# An antibody Fv against a Trichomonas vaginalis Roadblock/LC7 protein

The starting design is an antibody Fv that sits across a strand, a loop and the adjoining helix of a Roadblock/LC7 domain containing protein from Trichomonas vaginalis. All structures and binding effects here come from computation, not measurement. Residues are numbered sequentially along each chain; those marked heavy or light are the antibody's.

Target: MSDIDAVLKNFGAQPGVIGSMVLKLNGQTVKSTFSDQETLKYAGLITEFVRKAKSSLENTLVSSPLNVIRIRSHKNEIIITPDNDYLLVVVQDASASP

Starting design: VH: EVQLVQSGAEVKKPGESLKISCKGSGYTFADYVIGWVRQMPGKGLEWMGIILPSVDGIRYSPSFQGQVTISADKSISTAYLQWSSLKASDTAMYYCARRNDKINEFDFWGQGTLVTVSS VL: DIVMTQSPDSLAVSLGERATINCKSSQSVHRDYRGYIMLAWYQQKPGQPPKLLIYWASTRYSGVPDRFSGSGSGTDFTLTISSLQAEDVAVYYCQQKDVPTVTFGQGTKVEIK

A model of the two together, with the target as the first chain:
């Protein structure tokens, strides 16, 4: 409990971070700094995206575990870090990371 | 005008099933979170869970996980709260409420559905 | 688990006088990604559903009279009714949210002395 809260608070203090959440792979929200609506909407989309990304990597010549997904758009970057049954999701300003 | 209209009062016996409803109007129903809140006689408010109908995203309070089912039918702008087997301790007033998407608080509430479970 | 404790449990105040309700959280109340404090106050009049009074700790909801004000940060929050009116007889609830968790205080009943 407090470890996850501390991690999310730490990320919120970093420059450029817009928000973060911790999800389970089954779509459950463990914690989120976003609204209920944003969290419920994106939890399903992110877990589905991760599932497809893992499947795609298994179908390559070099089968290796998914370590991180970085999605960079014009304004924002979404960083998804899987850890066993959990996903750490950080949304940040695109200028915050090279 | 945003309105949430709930189904009428229910008198049930222990072990019976029940599904109560909350119909939203005056806004785009599917785009807003609907929450359910229980108020036992003479007691305070208890959050039971929420649903975002557009993605069928549901989240239960730990106290109510496995005790009730929350669902929605977007085609008729209606959210539901359902028990498979009622207990006497389920006697309470049940409210649905819409969560404002910007302020993230319950800005509109239904009138409540009184559920009485007794032998 | 975050516990929200209101004081007093009940309060009797003369018409036109100030009513003060306190709400204490066992942990610092969450600020969302915009920095807003996820603390709200709800009013429930006898026989009626709850209704939103204050959000973001201190912002009055639309249509709420200006005699209602909210203040506080961290763990300590206050709802003030500057001049109690007859229609203010109700139970008042504070509520915190730390997505996905929602917790109400136990309520404070306000009556006319």
């Amino acid at each position: 409990m407090s470890d996850i809260d501390a991690v999310l608070k730490n990320f919120g203090a970093q420059p450029g971070v817009i928000g973060s959440m911790v999800l389970k792979l089954n779509g459950q929200t463990v914690k989120s700094t976003f609204s209920d609506q944003e969290t419920l909407k994106y939890a399903g989309l992110i877990t589905e995206f991760v599932r497809k990304a893992k499947s795609s990597l298994e179908n390559t010549l070099v089968s290796s575990p998914l370590n991180v997904i970085r999605i960079r758009s014009h304004k924002n970057e979404i960083i998804i870090t899987p850890d066993n049954d959990y996903l750490l999701v950080v949304v940040q300003d695109a200028s915050a990371s090279p | 005008e945003v309105q949430l209209v709930q189904s009428g009062a229910e008198v049930k016996k222990p072990g019976e099933s029940l599904k109560i409803s909350c119909k939203g109007s005056g806004y785009t129903f599917a785009d807003y979170v609907i929450g359910w809140v229980r108020q036992m006689p003479g007691k305070g408010l208890e959050w039971m869970g929420i649903i975002l109908p557009s993605v069928d995203g549901i989240r239960y309070s730990p106290s109510f996980q496995g005790q009730v089912t929350i669902s929605a039918d977007k085609s008729i702008s209606t959210a539901y709260l359902q028990w498979s087997s009622l207990k006497a301790s389920d006697t309470a007033m049940y409210y649905c409420a819409r969560r404002n998407d910007k302020i993230n608080e319950f800005d509109f509430w239904g009138q409540g559905t009184l559920v009485t479970v007794s032998s | 688990d975050i516990v929200m404790t209101q004081s007093p449990d009940s309060l009797a105040v003369s018409l036109g006088e100030r009513a003060t309700i306190n709400c204490k959280s066992s942990q610092s109340v969450h600020r969302d990604y915009r920095g807003y404090i996820m603390l709200a106050w709800y009013q429930q009049k006898p026989g009626q559903p709850p209704k939103l009074l204050i959000y973001w700790a201190s912002t009055r909801y639309s249509g709420v009279p200006d005699r209602f004000s909210g203040s506080g940060s961290g763990t300590d929050f206050t709802l003030t009714i500057s001049s109690l009116q007859a229609e203010d007889v109700a139970v008042y609830y504070c509520q915190q949210k730390d997505v996905p968790t929602v917790t109400f205080g136990q309520g404070t009943k306000v009556e006319i002395k």

The heavy chain covers the helix. Heavy V33, I50 and L52 form a nonpolar patch over target D36, Q37, L40 and K41, with heavy V55 at the edge. Target D36 makes a salt bridge with heavy R99, lies against light K97 and hydrogen-bonds through its backbone to heavy N104. The light chain takes the strand and loop: light D98 pairs with target K31, light V99 bonds backbone to backbone with target S32, and light H30 and Y33 rest on target T33.

1. If light R34→N is introduced, the predicted verdict for binding is no change. Neither side chain at this CDR-L1 position holds a steady contact. Elsewhere, heavy R59 gains a salt bridge to target D36, and light Y33 trades target F34 and its backbone bond to T33 for packing on G12 and V17. The starting design remains the running best.

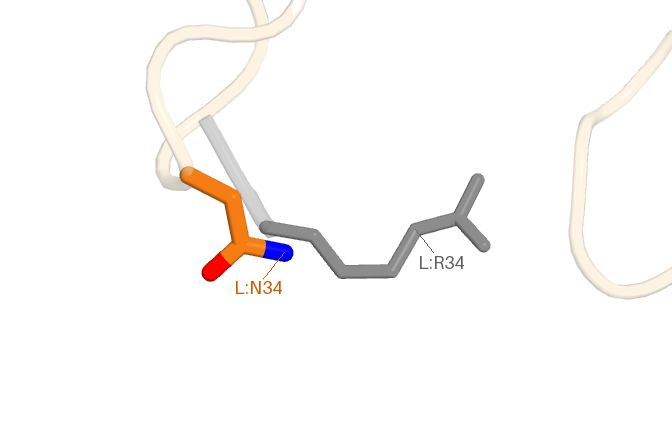
Light R34→N, with the old side chain gray and the new one orange; target residues, blue in the close-ups, are too distant to appear here. These views use one predicted model apiece and draw its polar contacts as dashes; some don't hold up in repeat predictions, and the text doesn't count them.

2. For heavy I50→R + light D98→P, the computed result is a loss relative to the running best. The mutant cannot be placed reliably. Heavy I50 in CDR-H2 lay against target D36 and L40, where a long, charged arginine may fit poorly. Proline in CDR-L3 gives up the salt bridge to target K31 and constrains the backbone. Either swap could be responsible.

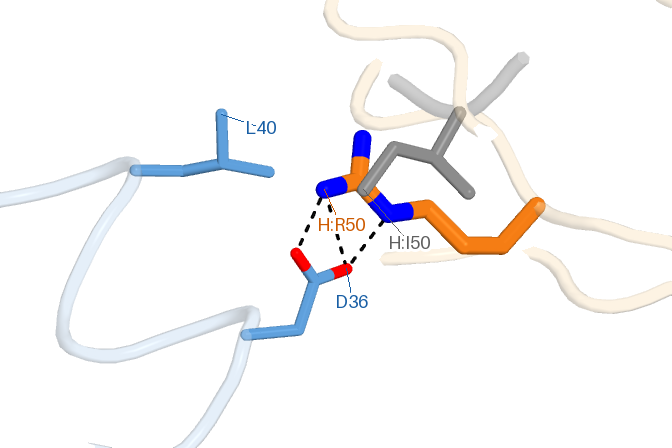
Heavy I50→R, with target D36 and L40.

3. Our model estimates that heavy L52→M diminishes binding. The leucine, in CDR-H2, nestles among target Q37, L40 and K41, whereas the mutant has no dependable pose. Methionine is similarly nonpolar but unbranched and more flexible, so shape probably matters here as well as hydrophobicity.

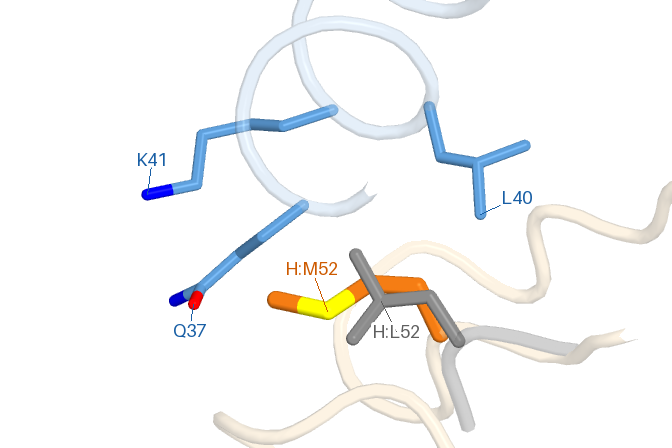
Heavy L52→M, with target Q37, L40 and K41.

4. With heavy L52→F, the predicted verdict is impairment. Again the model cannot settle on a placement. A rigid aromatic ring may be too bulky for the space leucine fills on the helix, and leucine stays.

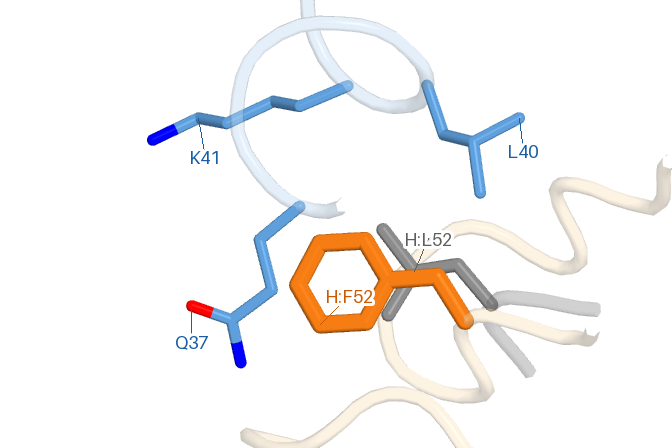
Heavy L52→F beside target Q37, L40 and K41.

5. The light Y33→G mutant comes out at predicted parity with the running best. This CDR-L1 tyrosine lay on target I18, T33 and F34. Glycine loses that packing but keeps the backbone bond to T33, suggesting that the ring adds little in this arrangement. The swap is not carried forward.

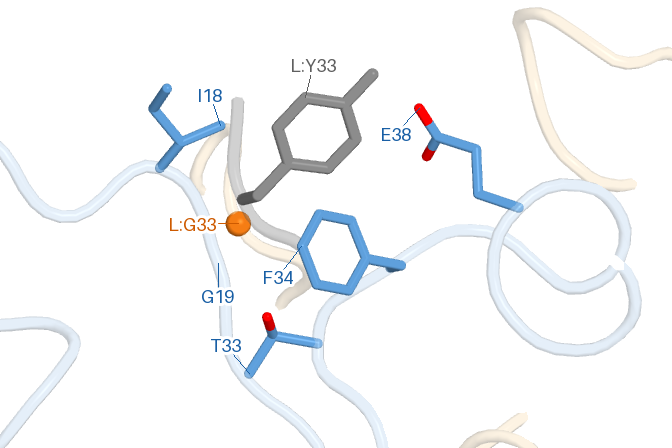
Light Y33→G, with target I18, G19, T33, F34 and E38.

6. Our model estimates that heavy L52→M + light D98→G weakens binding. No trustworthy pose emerges. The swaps remove the leucine from the target helix and the carboxylate from target K31. Since the methionine is unfavorable alone, this says little about light D98.

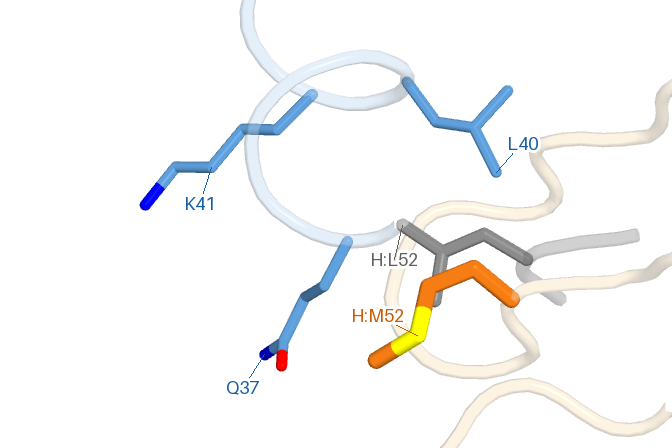
Heavy L52→M against target Q37, L40 and K41.

7. If light R31→E + light M38→Q is introduced, the predicted verdict is improvement. Neither CDR-L1 position touches the target steadily, before or after. Around them, heavy R59 forms a salt bridge with target D36, light H30 bonds to the target T33 backbone, light P100 meets target K31, and light D98 no longer sits near the like charge of target D5. Light Y33 lets go of target F34 and its backbone bond to T33.

The effect is presumably indirect, through loop shape or charge, and cannot be assigned to either swap. This mutant becomes the running best.

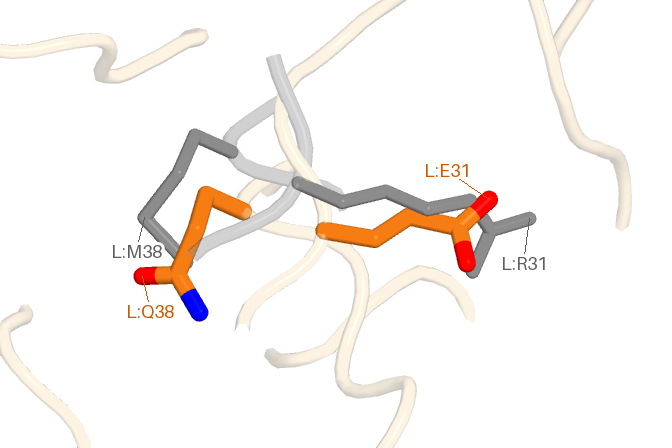
Light R31→E + light M38→Q, with no target residue near enough to draw.

8. For heavy A30→T + heavy E105→Q, computed binding falls below the running best. These positions, in CDR-H1 and CDR-H3, have no lasting target contact in either form. Light K97 gains a salt bridge to target D36 while light H30 loses its bond to target T33. The contacts do not clearly explain the loss.

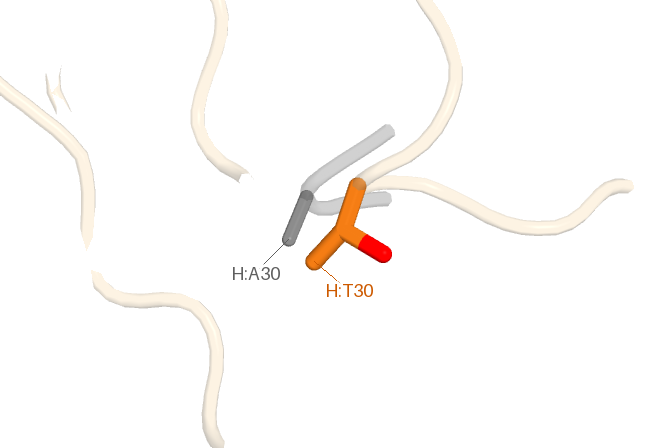
Heavy A30→T, with no target residue close enough to show.

9. Our model estimates that heavy I58→F + light V99→N diminishes binding. Heavy position 58 only grazes target L40 either way. In CDR-L3, the asparagine keeps valine's backbone bond and packing with target S32, loses T39, and hydrogen-bonds to D36 and the F34 backbone. Light H30 loses its bond to target T33. The new bonds may not repay the cost of shielding an amide from water, though the phenylalanine could also be at fault.

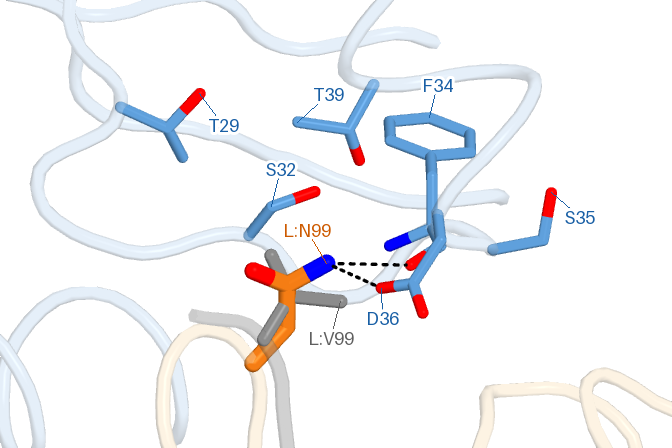
Light V99→N, with target T29, S32, F34, S35, D36 and T39.

10. With light Y33→M + light V99→D, the predicted verdict is a large impairment. The mutant finds no convincing pose. The tyrosine had been resting on target I18, and the valine on S32 and T39. Aspartate would put a negative charge near target D36, a plausible source of repulsion, but the two swaps are not separated.

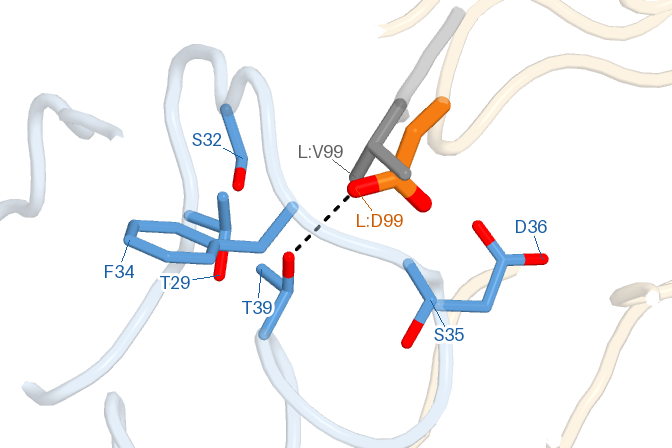
Light V99→D among target T29, S32, F34, S35, D36 and T39.

11. The heavy G57→T mutant gives a computed loss relative to the running best. The CDR-H2 glycine hardly reaches target L40, while threonine lies against it and hydrogen-bonds to its backbone. Heavy V33 shifts from target D36 to L40. The added contacts do not explain the result; perhaps the loop needs glycine's backbone freedom, or a side chain nudges the helix out of place.

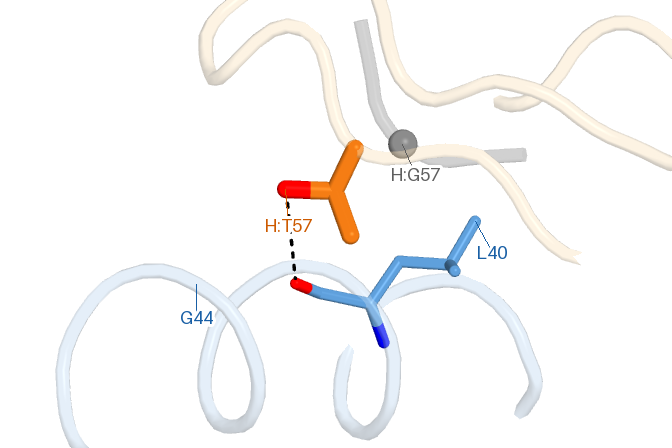
Heavy G57→T, with target L40 and G44.

12. Our model estimates that heavy I50→L + heavy L52→Q sharply diminishes binding. Its placement is unreliable. The original pair covered target D36, Q37, L40 and K41. One swap moves a branch point and the other adds a polar amide, so together they probably spoil the close nonpolar fit around target L40.

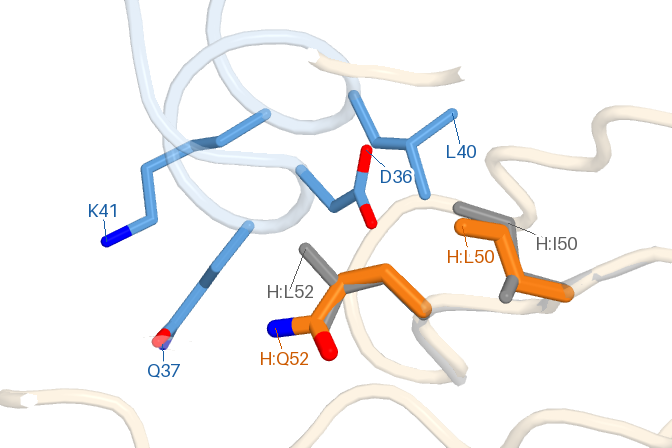
Heavy I50→L + heavy L52→Q laid onto the earlier design's pose, with target D36, Q37, L40 and K41.

13. If heavy G57→N + light Y33→L is introduced, the predicted verdict is impairment. Like threonine, the asparagine touches target L40 and bonds to its backbone. The leucine meets target G12 where tyrosine met I18. Light P100 picks up target T29, but light H30 leaves target T33 and heavy R99 stops packing on target D36. This fits a preference for glycine at heavy 57, although the leucine may contribute.

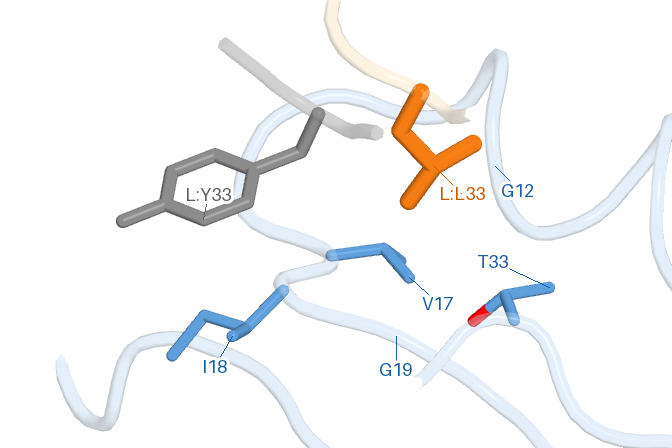
Light Y33→L, with target G12, V17, I18, G19 and T33.

14. Light R34→N, now on the background carrying light E31 and Q38, gives predicted parity with the running best. Neither residue engages the target steadily, and the other contacts are unchanged. The running best stands.

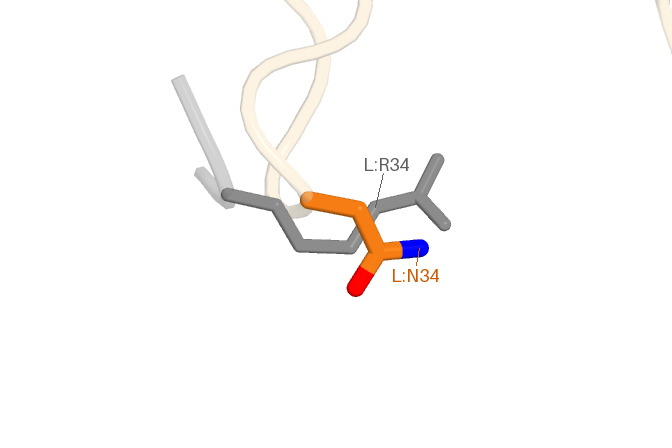
Light R34→N, with the target too far away to draw.

15. Our model estimates that light R34→N + light Y36→R boosts binding. Neither CDR-L1 site has a steady contact before or after, but nearby light Y33 now lies on target G12 and V17 and hydrogen-bonds to the L8 backbone. Light H30 loses its bond to target T33, light P100 leaves target K31, and heavy R99 loses its packing on target D36.

Because the asparagine alone is neutral, the arginine seems to be needed, by itself or in combination, perhaps to reposition the loop. Both swaps enter the running best.

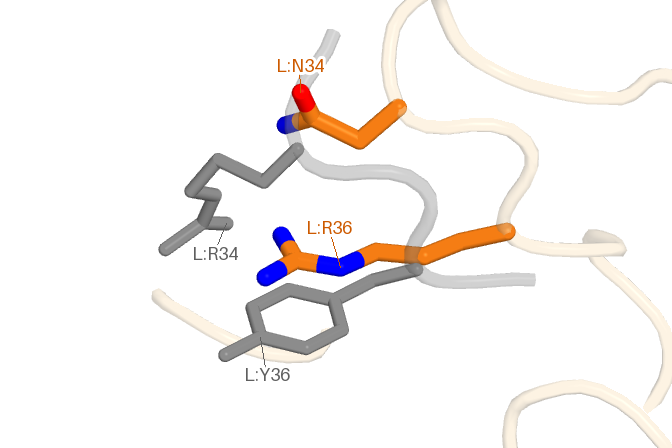
Light R34→N + light Y36→R, with no target residue within drawing range.

16. With heavy L52→N + light V99→L, the predicted verdict is severe impairment. No credible pose is found. Asparagine is shorter and more polar than the leucine that fitted target Q37, L40 and K41, while the new light-chain leucine may crowd valine's place beside target S32. Their shares of the loss are unknown.

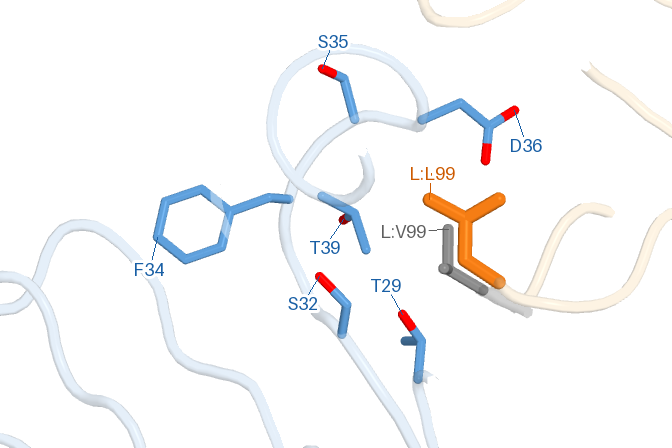
Light V99→L laid onto the earlier design's pose, with target T29, S32, F34, S35, D36 and T39.

17. For heavy R99→Q, the computed result is a gain over the running best. The CDR-H3 arginine made a salt bridge with target D36; glutamine hydrogen-bonds to that residue and packs against it. Light K97 also closes on target D36 and light P100 returns to target K31, while heavy D101 leaves target Q37. With heavy R59 and light K97 nearby, the aspartate already has positive partners, so a smaller, neutral donor may ease crowding and repulsion. The swap is carried forward.

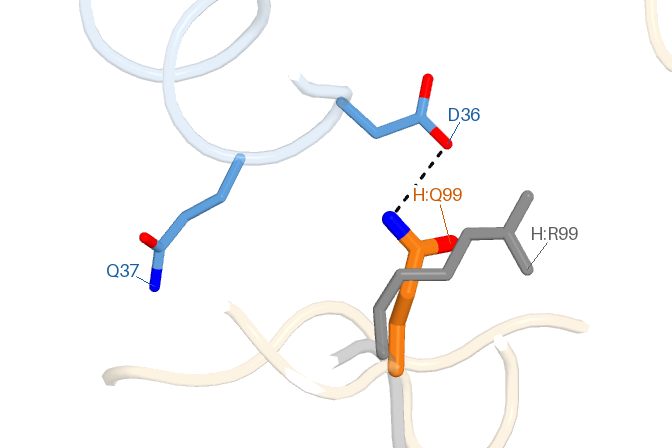
Heavy R99→Q, with target D36 and Q37.

18. Our model estimates that heavy I50→S + light H30→S greatly diminishes binding. The isoleucine covered target D36 and L40, and the histidine rested on target T33. Neither serine keeps a steady contact, and light P100 comes away from target V30 and K31. Both are probably too short to reach the target, though their effects cannot be separated.

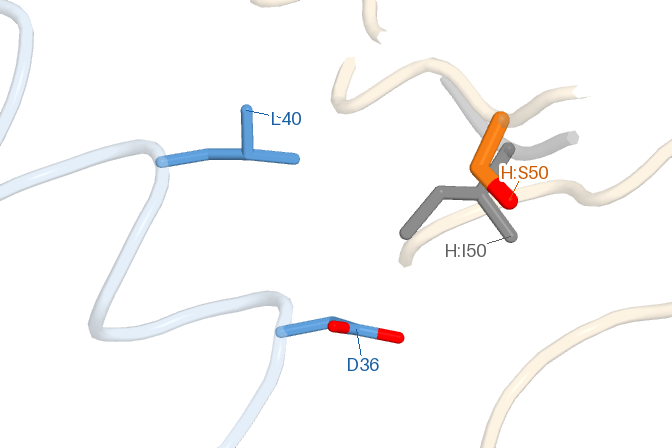
Heavy I50→S, with target D36 and L40.

The overall best is the mutant from trial 17, carrying heavy R99→Q + light R31→E + light R34→N + light Y36→R + light M38→Q. It is predicted to bind far better than the start, with moderate confidence in the modelled interface.

Final design: VH: EVQLVQSGAEVKKPGESLKISCKGSGYTFADYVIGWVRQMPGKGLEWMGIILPSVDGIRYSPSFQGQVTISADKSISTAYLQWSSLKASDTAMYYCARQNDKINEFDFWGQGTLVTVSS VL: DIVMTQSPDSLAVSLGERATINCKSSQSVHEDYNGRIQLAWYQQKPGQPPKLLIYWASTRYSGVPDRFSGSGSGTDFTLTISSLQAEDVAVYYCQQKDVPTVTFGQGTKVEIK

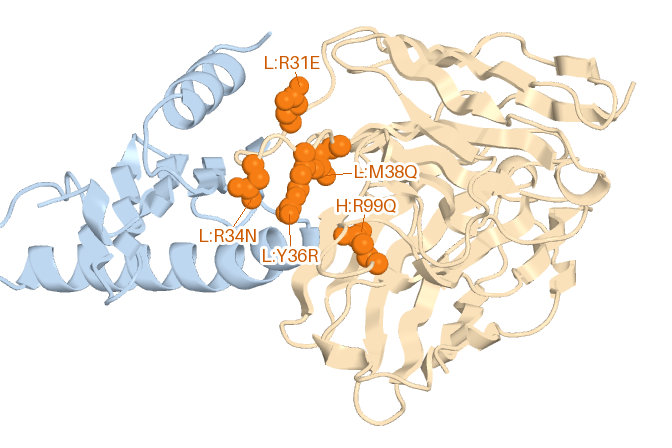
The whole final complex, with the target pale blue, the binder pale orange and the side chains that differ from the start as orange spheres.

On the target helix, the predictions favor branched nonpolar side chains around L40: leucine at heavy 52 and isoleucine at heavy 50, though the latter is only changed in pairs. For target D36 they favor a neutral hydrogen-bond donor, heavy Q99, alongside salt bridges from heavy R59 and light K97, with heavy N104 holding its backbone.

Along the strand and loop, the favored design keeps an acid at light 98 for target K31, a compact valine at light 99 bonded backbone to backbone with target S32, and light H30 on target T33. Light Y33 ends up spread over target G12 and V17 through S20, although its ring is dispensable in the starting design. CDR-L1 positions off the contact surface also appear to matter, probably by shaping that loop.

The predictions argue against reshaping heavy L52 or adding a side chain at heavy G57 and, less firmly because the evidence comes from paired swaps, against replacing heavy I50 or putting polar, acidic or larger residues at light 99. Extra hydrogen bonds alone are no guarantee of better predicted binding.